Target, a Rap1a immunity protein domain-containing protein from Agrobacterium vitis: MRLFFFVVLTALTGTPASALTSAELLQSDQNYARGYLWGALNSYLLLVSPEANGDNEKARASRLKCLQNAKINDRIFHQAVIGYINLNPRALTEDAVGPMIRTLIEICER

Starting design, a 69-residue minibinder: MFTEKQREKVREVWRQAFRKFKKKYGLEALKKVKKEMEKIYSENVDEMSQAMKEAYEIGLEAVKEVENE

Modelled complex:
């Protein structure tokens, strides 16, 4: 069911009218791209179940602690996401939130 | 600084996330998220870049807006 949760979250955040694709993110000015990704990251990490007992909620809490301990800021996170997209060009047409989450997993779970 | 169009895109990301959260978990859970955001902002604002500050402030505006819907 973990894969199912990822699909649901990606779909909910990836509406075409309001979301940036990875390609659009790459073409955005850096200040905006950094802010957009920081907002999306924080909305993802802060919106945990009040019951916080599910595997998803534990993973989000672990990822939040990872970023805090590593002192990863918006500039570094933006560069990491760009690097992921450059190494994974299939991601160019995806909602940028998907590659963002996968980048977070790469940083914090390996 | 974000343009007004850019601000609205960031706001809509937050707004949609808060609306889904409020619908699924209720108003009291959203109020707890709001308080956590305020705490994070007050504790970290001096270390935030302008992009971080602006995106986070838009989030604080959006949570208050959704709280009152």

The site is mostly helical, running from the target's Asp29 past Tyr32, Gly35, Tyr36 and Gly39 to Leu46 and Leu47, with Ser18 and Asp74 nearby. The binder's first helix lies along it, and its other two helices add contacts. All structures and binding changes here are computed, not measured in the lab. Each round mutates the working design, the best binder so far.

## Round 1: Gln6

Q: Any binding penalty from asparagine in place of Gln6?

A: Yes, a predicted penalty. Gln6, in the first helix, hydrogen-bonds to the target's Asp29 and rests against its Tyr32. The variant has no reliable pose, perhaps because asparagine's shorter arm cannot reach Asp29. Gln6 stays.

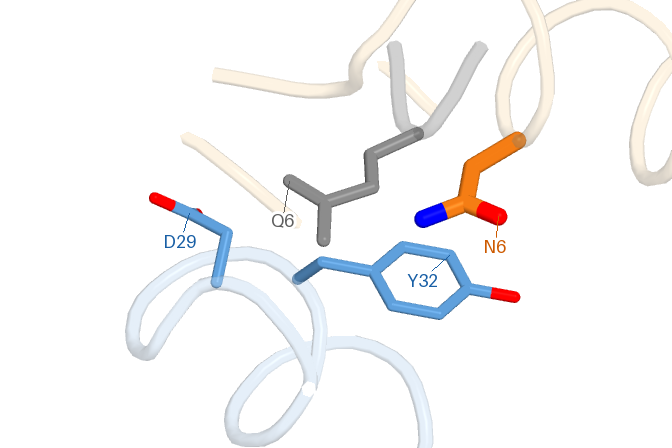
Asparagine in place of Gln6 near Asp29 and Tyr32, with the old side chain gray, the new one orange and target residues blue. These views use one predicted model apiece and draw its polar contacts as dashes; the text counts only contacts that most of the models share.

## Round 2: Phe2

Q: Does lysine in place of Phe2 make a weaker or stronger partner for the target?

A: Weaker, the prediction suggests. From the binder's opening loop, Phe2 covers the target's Tyr32 and Gly35. A flexible, charged chain probably suits that surface less than a flat ring, and the variant cannot be placed confidently. Phe2 stays.

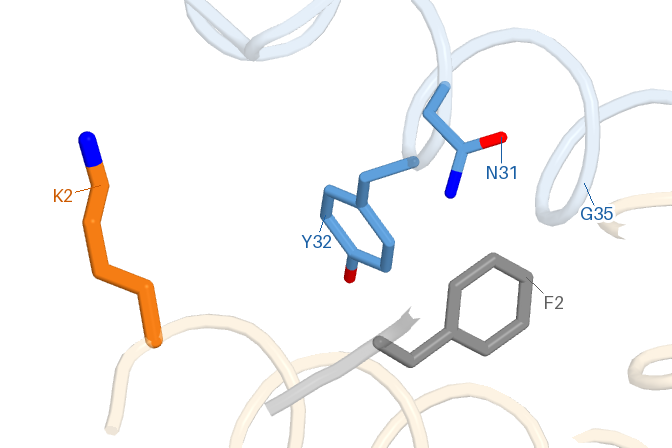
Lysine in place of Phe2, overlaid on the earlier pose near the target's Asn31, Tyr32 and Gly35.

## Round 3: Phe21

Q: I only have budget for variants that improve binding. Does histidine in place of Phe21 qualify?

A: It qualifies; predicted binding rises sharply. Both rings lean on the target's Leu47 from the first helix, so the contacts don't explain the gain, though histidine does add hydrogen-bonding capacity. His21 joins the working design.

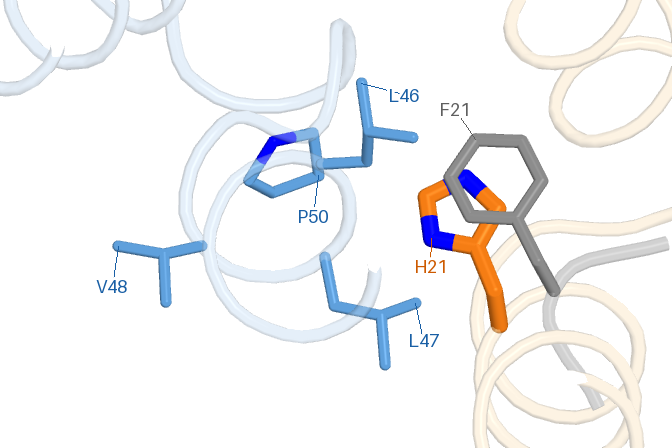
Histidine in place of Phe21, with the target's Leu46, Leu47, Val48 and Pro50.

## Round 4: Gln6

Q: I'm planning to introduce glutamate in place of Gln6. What happens to binding?

A: Predicted binding falls steeply, and no dependable pose emerges. Glutamate has glutamine's reach but swaps a hydrogen-bond donor for a negative charge, which the target's Asp29 likely repels. Gln6 stays.

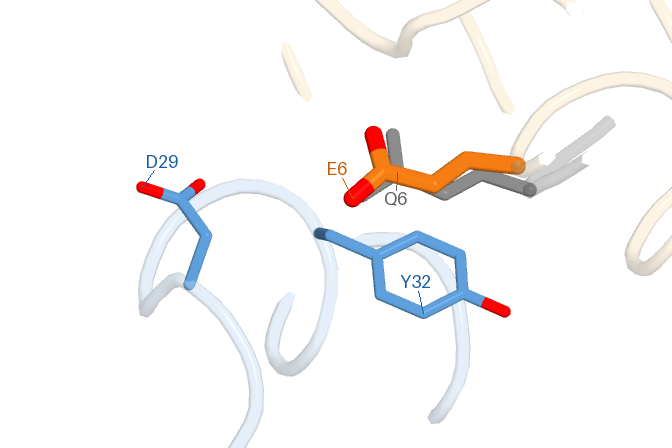
Glutamate in place of Gln6, with the target's Asp29 and Tyr32.

## Round 5: Met1, Ala17, Ala55

Q: Any binding penalty from alanine in place of Met1, isoleucine in place of Ala17 and glutamate in place of Ala55?

A: Yes, a large predicted one, with the pose left uncertain. Met1 only grazes the target's Asn31, and Ala17 its Ser43 and Leu47, while Ala55, in the third helix, sits against its Gly35. Enlarging either alanine could crowd the interface, but the effects cannot be separated. None is kept.

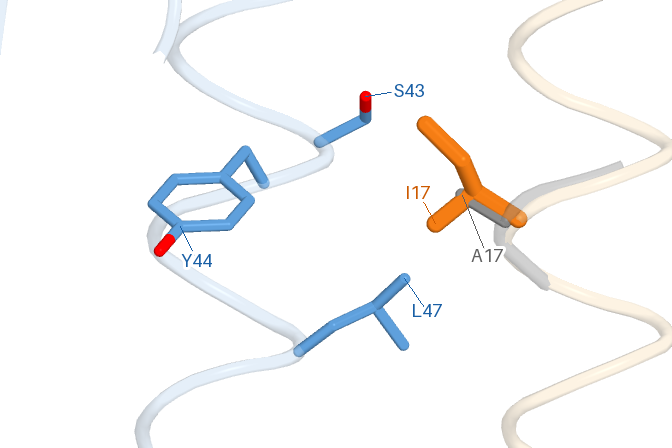
Isoleucine in place of Ala17, overlaid on the earlier pose near the target's Ser43, Tyr44 and Leu47.

## Round 6: Val10

Q: Is the variant with phenylalanine in place of Val10 a weaker or stronger partner?

A: Much weaker, as modelled. Val10, in the first helix, nestles against the target's Tyr36. The variant finds no convincing pose, suggesting too little room for a ring. Val10 stays.

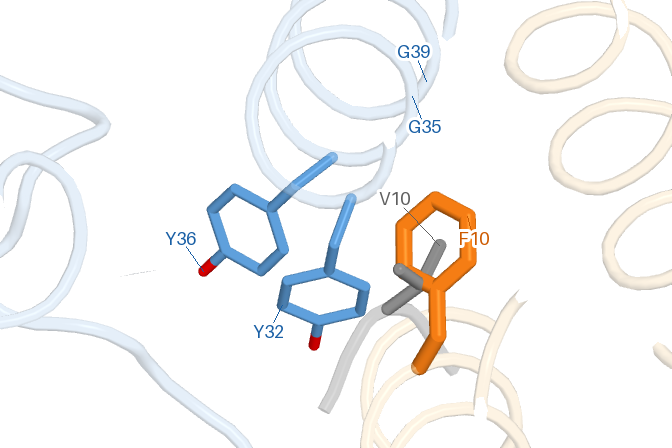
Phenylalanine in place of Val10, with the target's Tyr32, Gly35, Tyr36 and Gly39.

## Round 7: Val33

Q: I can only afford improvements. Does alanine in place of Val33 qualify?

A: It doesn't; predicted binding is about flat. In the working design, this second-helix valine just brushes the target's Leu46, and alanine just brushes its Leu47. There seems to be little contact to lose. Val33 stays.

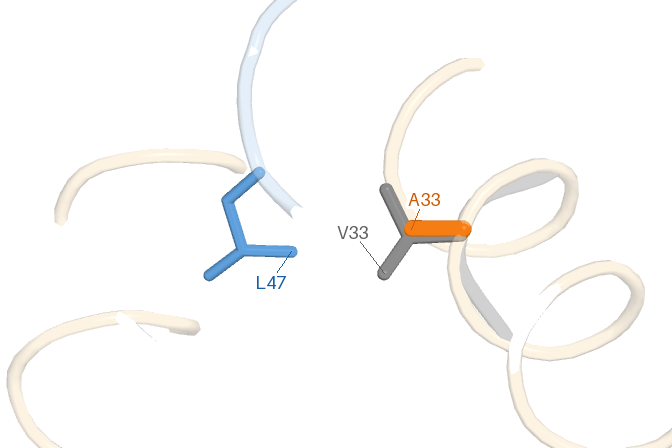
Alanine in place of Val33 near the target's Leu47, with the old binder overlaid on the new pose.

## Round 8: Val13, Trp14, Met52

Q: I'm planning on alanine in place of Val13, phenylalanine in place of Trp14 and glutamine in place of Met52. What happens?

A: Computed binding drops heavily. Val13 meets the target's Tyr36 and Ala40, whereas alanine hardly reaches Tyr36. Trp14 spans the target's Gly39, Asn42 and Ser43; phenylalanine retains only Gly39. Gln52 preserves methionine's contacts with the target's Trp38 and Asp74. The binder shifts, and its Phe2 leaves the target's Asn31. Lost first-helix packing is a plausible cause, though no mutation is isolated. All are dropped.

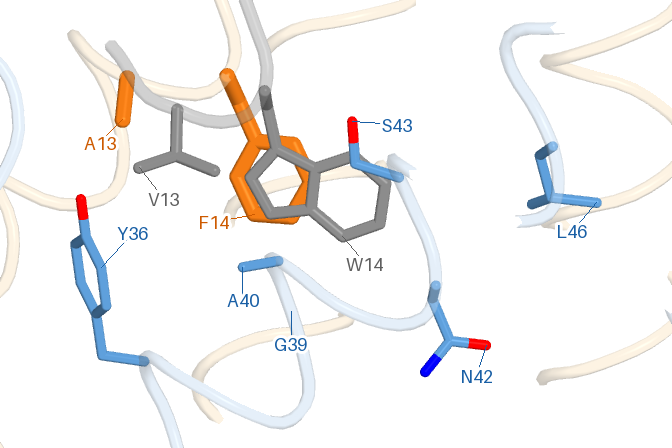
Phenylalanine in place of Trp14 and alanine in place of Val13, with the target's Tyr36, Gly39, Ala40, Asn42, Ser43 and Leu46.

## Round 9: Tyr56

Q: Any binding penalty from phenylalanine in place of Tyr56?

A: Yes, a heavy predicted penalty. Removing this third-helix hydroxyl ends a faint contact with the target's Asn42, while the binder's Lys9 picks up the target's Leu20. Such small changes don't account for the loss. Tyr56 stays.

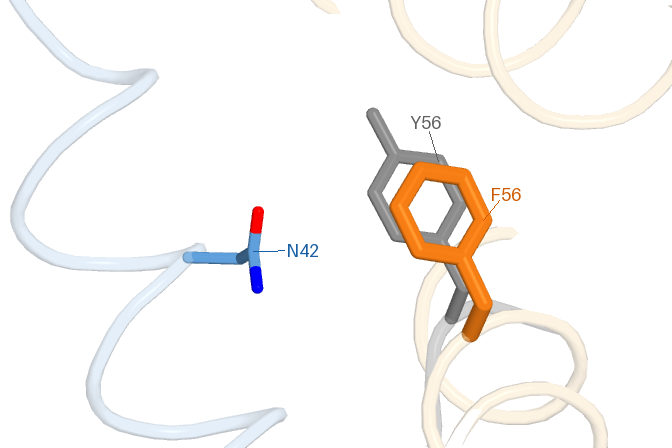
Phenylalanine in place of Tyr56, with the target's Asn42.

## Round 10: Lys9, Trp14, Ala51

Q: With glutamate in place of Lys9, tyrosine in place of Trp14 and valine in place of Ala51, is the binder a weaker or stronger partner?

A: Far weaker in the prediction, with no trustworthy pose. Lys9 donates a hydrogen bond to the backbone of the target's Ser18, which glutamate cannot do. Tyrosine is smaller than Trp14, and valine adds bulk where Ala51 meets the target's Asn31 and Arg34. Any could be responsible, and none is kept.

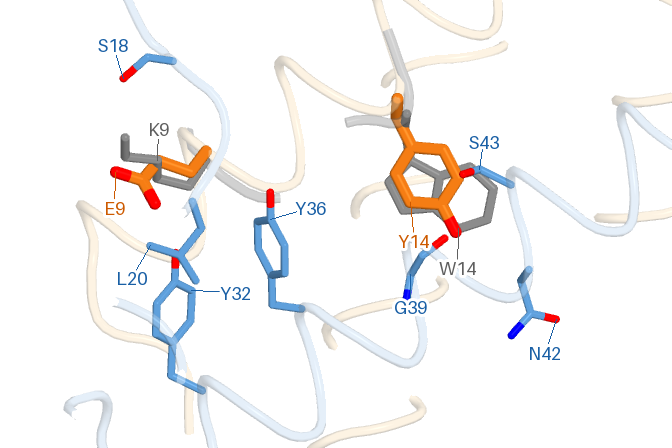
Glutamate in place of Lys9 and tyrosine in place of Trp14, overlaid on the earlier pose near target residues including Ser18, Tyr36 and Asn42.

## Round 11: His21, Ala51, Tyr56

Q: My budget covers only better binders. Does phenylalanine in place of His21, with lysine in place of Ala51 and glutamate in place of Tyr56, qualify?

A: It doesn't; expected binding plunges and the pose is unresolved. The set undoes round 3 beside the target's Leu47, puts a positive charge near its Arg34 and removes the tyrosine by its Asn42. Each might contribute. The working design is unchanged.

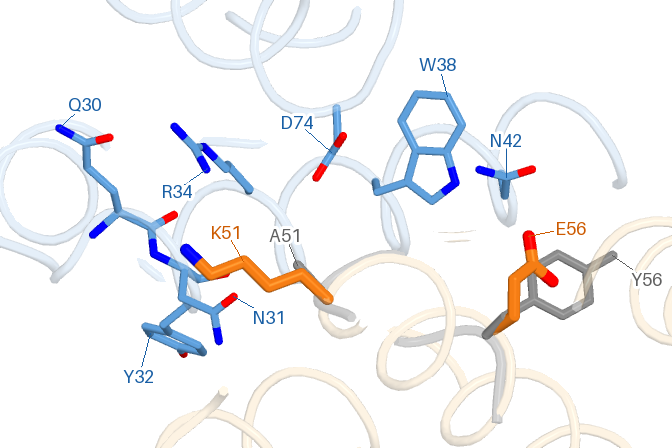
Lysine in place of Ala51 and glutamate in place of Tyr56, overlaid on the earlier pose near target residues including Asn31, Arg34 and Asn42.

## Round 12: Ala55

Q: I'm planning to introduce glutamine in place of Ala55. What happens to binding?

A: It decreases greatly in the model. Alanine simply rests on the target's Gly35. Glutamine hydrogen-bonds to that residue's backbone and reaches the target's Gly39, and the binder's Tyr56 gains a hydrogen bond to the target's Asn42. But the binder's Val10 and Val13 lose the target's Tyr36, and Val13 also loses its hold on the target's Ala40. The longer side chain seems to pry the first helix away. Ala55 stays.

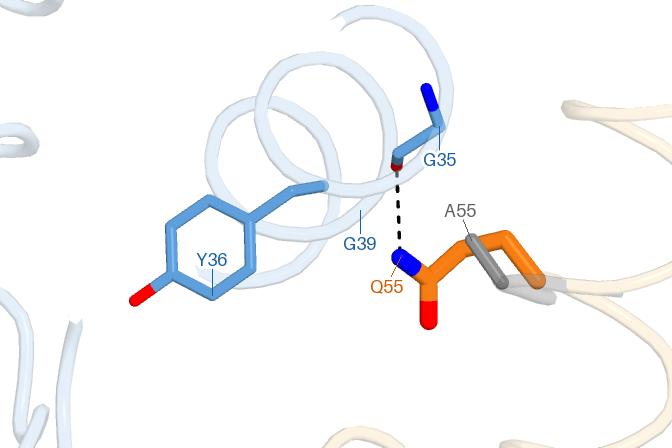
Glutamine in place of Ala55, with the target's Gly35, Tyr36 and Gly39.

## Round 13: Phe18, Lys20, Met52

Q: Any binding penalty from alanine in place of Phe18, tyrosine in place of Lys20 and glutamine in place of Met52?

A: None; it's a large predicted bonus. Neither Phe18 nor Lys20 holds a steady target contact in the working design. Now Ala18 skims the target's Leu47 and Tyr20 lies against its Val48. Gln52 keeps methionine's packing on the target's Trp38 and Asp74 and adds a hydrogen bond to Asp74.

Elsewhere, the binder's Trp14 gains the target's Leu46 and Leu47, and Ala17 settles onto the target's Ser43. The first helix may be seating more closely. Credit belongs to the set, especially as Gln52 also appeared in round 8's loss. All three join the working design.

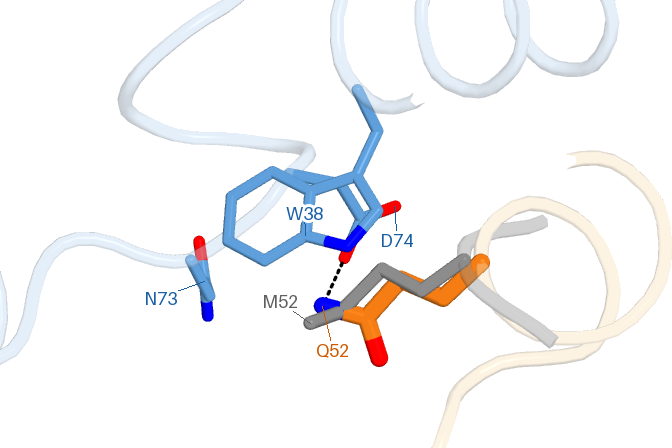
Glutamine in place of Met52, with the target's Trp38, Asn73 and Asp74.

## Round 14: Trp14

Q: Does leucine in place of Trp14 make a weaker or stronger partner?

A: Far weaker, by prediction, and without a credible pose. Trp14 now covers the target's Gly39, Asn42, Ser43, Leu46 and Leu47. Leucine is hydrophobic too, but probably too small for that span. Trp14 stays.

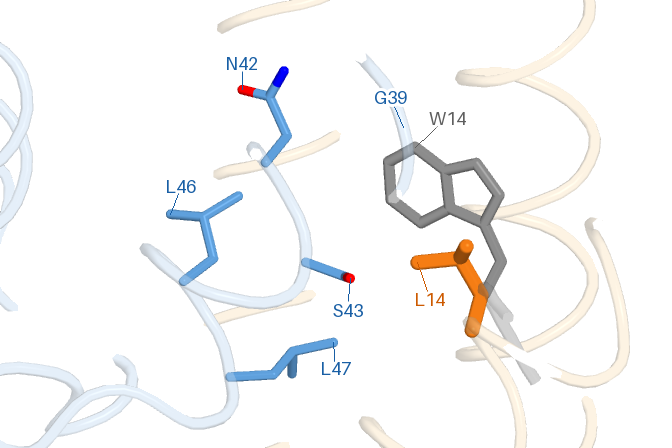
Leucine in place of Trp14, with the target's Gly39, Asn42, Ser43, Leu46 and Leu47.

## Round 15: Gln6

Q: I'm paying only for gains in binding. Does tryptophan in place of Gln6 qualify?

A: It doesn't; computed binding goes far down. The ring touches the target's Leu20, Ser28, Tyr32 and Tyr36, and the binder's Thr3 and Lys9 add packing. Yet the hydrogen bond to the target's Asp29 disappears, as do Lys9's bond to the target's Ala19 backbone and Ala55's contact with the target's Gly35. Extra surface apparently cannot make up for them. Gln6 stays.

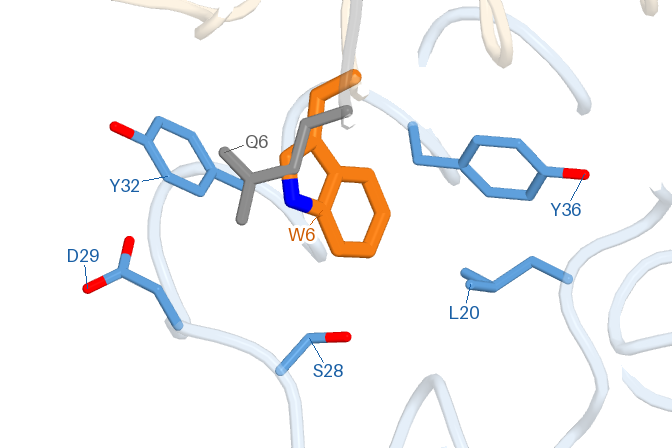
Tryptophan in place of Gln6, with the target's Leu20, Ser28, Asp29, Tyr32 and Tyr36.

## Round 16: Glu8, Glu12, Ala51

Q: I'm planning on arginine in place of Glu8, asparagine in place of Glu12 and leucine in place of Ala51. What happens?

A: Predicted binding falls a long way, leaving the pose in doubt. Neither first-helix glutamate steadily contacts the target, while Ala51 lightly touches the target's Asn31, Arg34, Gly35 and Asp74. Leucine may crowd that spot, though the altered charges could also matter. None is kept.

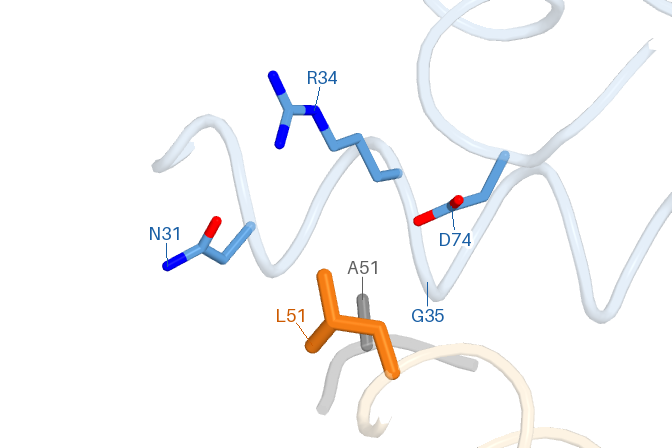
Leucine in place of Ala51, with the target's Asn31, Arg34, Gly35 and Asp74.

## The final design

The best design comes from round 13: MFTEKQREKVREVWRQAARYHKKKYGLEALKKVKKEMEKIYSENVDEMSQAQKEAYEIGLEAVKEVENE

It carries Ala18, Tyr20, His21 and Gln52, has a confidently modelled interface and is predicted to bind far better than the start.

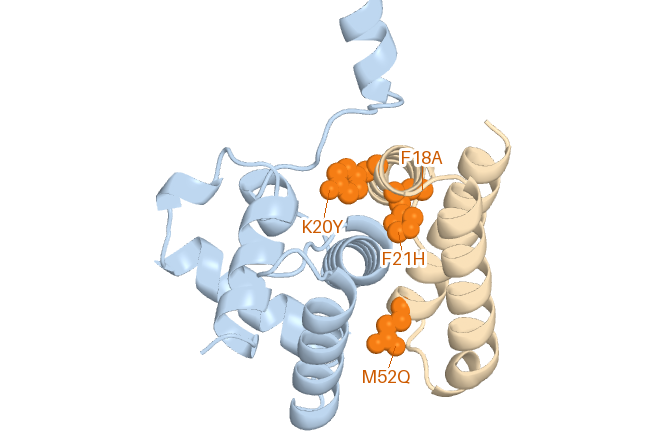
The final complex, with the target pale blue, the binder pale orange and side chains that differ from the start as orange spheres.

## What this target wants

The predictions favor a closely seated first helix: an aromatic Phe2 over the target's Tyr32 and Gly35, compact valines at 10 and 13 against its Tyr36, and a broad Trp14 stretching from its Gly39 to Leu47.

They also favor well-placed polar groups. Gln6 pairs with the target's Asp29, Lys9 with its Ser18 and Ala19 backbone, and Ser49 and Gln52 with its Asp74. His21 outperforms phenylalanine and, in the final model, hydrogen-bonds to the target's Leu47 backbone. Ala18, Tyr20 and Gln52 are supported only as a set. Position 33 tolerates alanine, while position 56 prefers tyrosine to phenylalanine for unclear reasons.

The models argue against shrinking Trp14, enlarging Val10 or Ala55, or putting negative charge opposite the target's Asp29. Bulk at 17 and 51 is suspect too, though tested only in combinations. New contacts are a poor trade here when they displace the existing fit.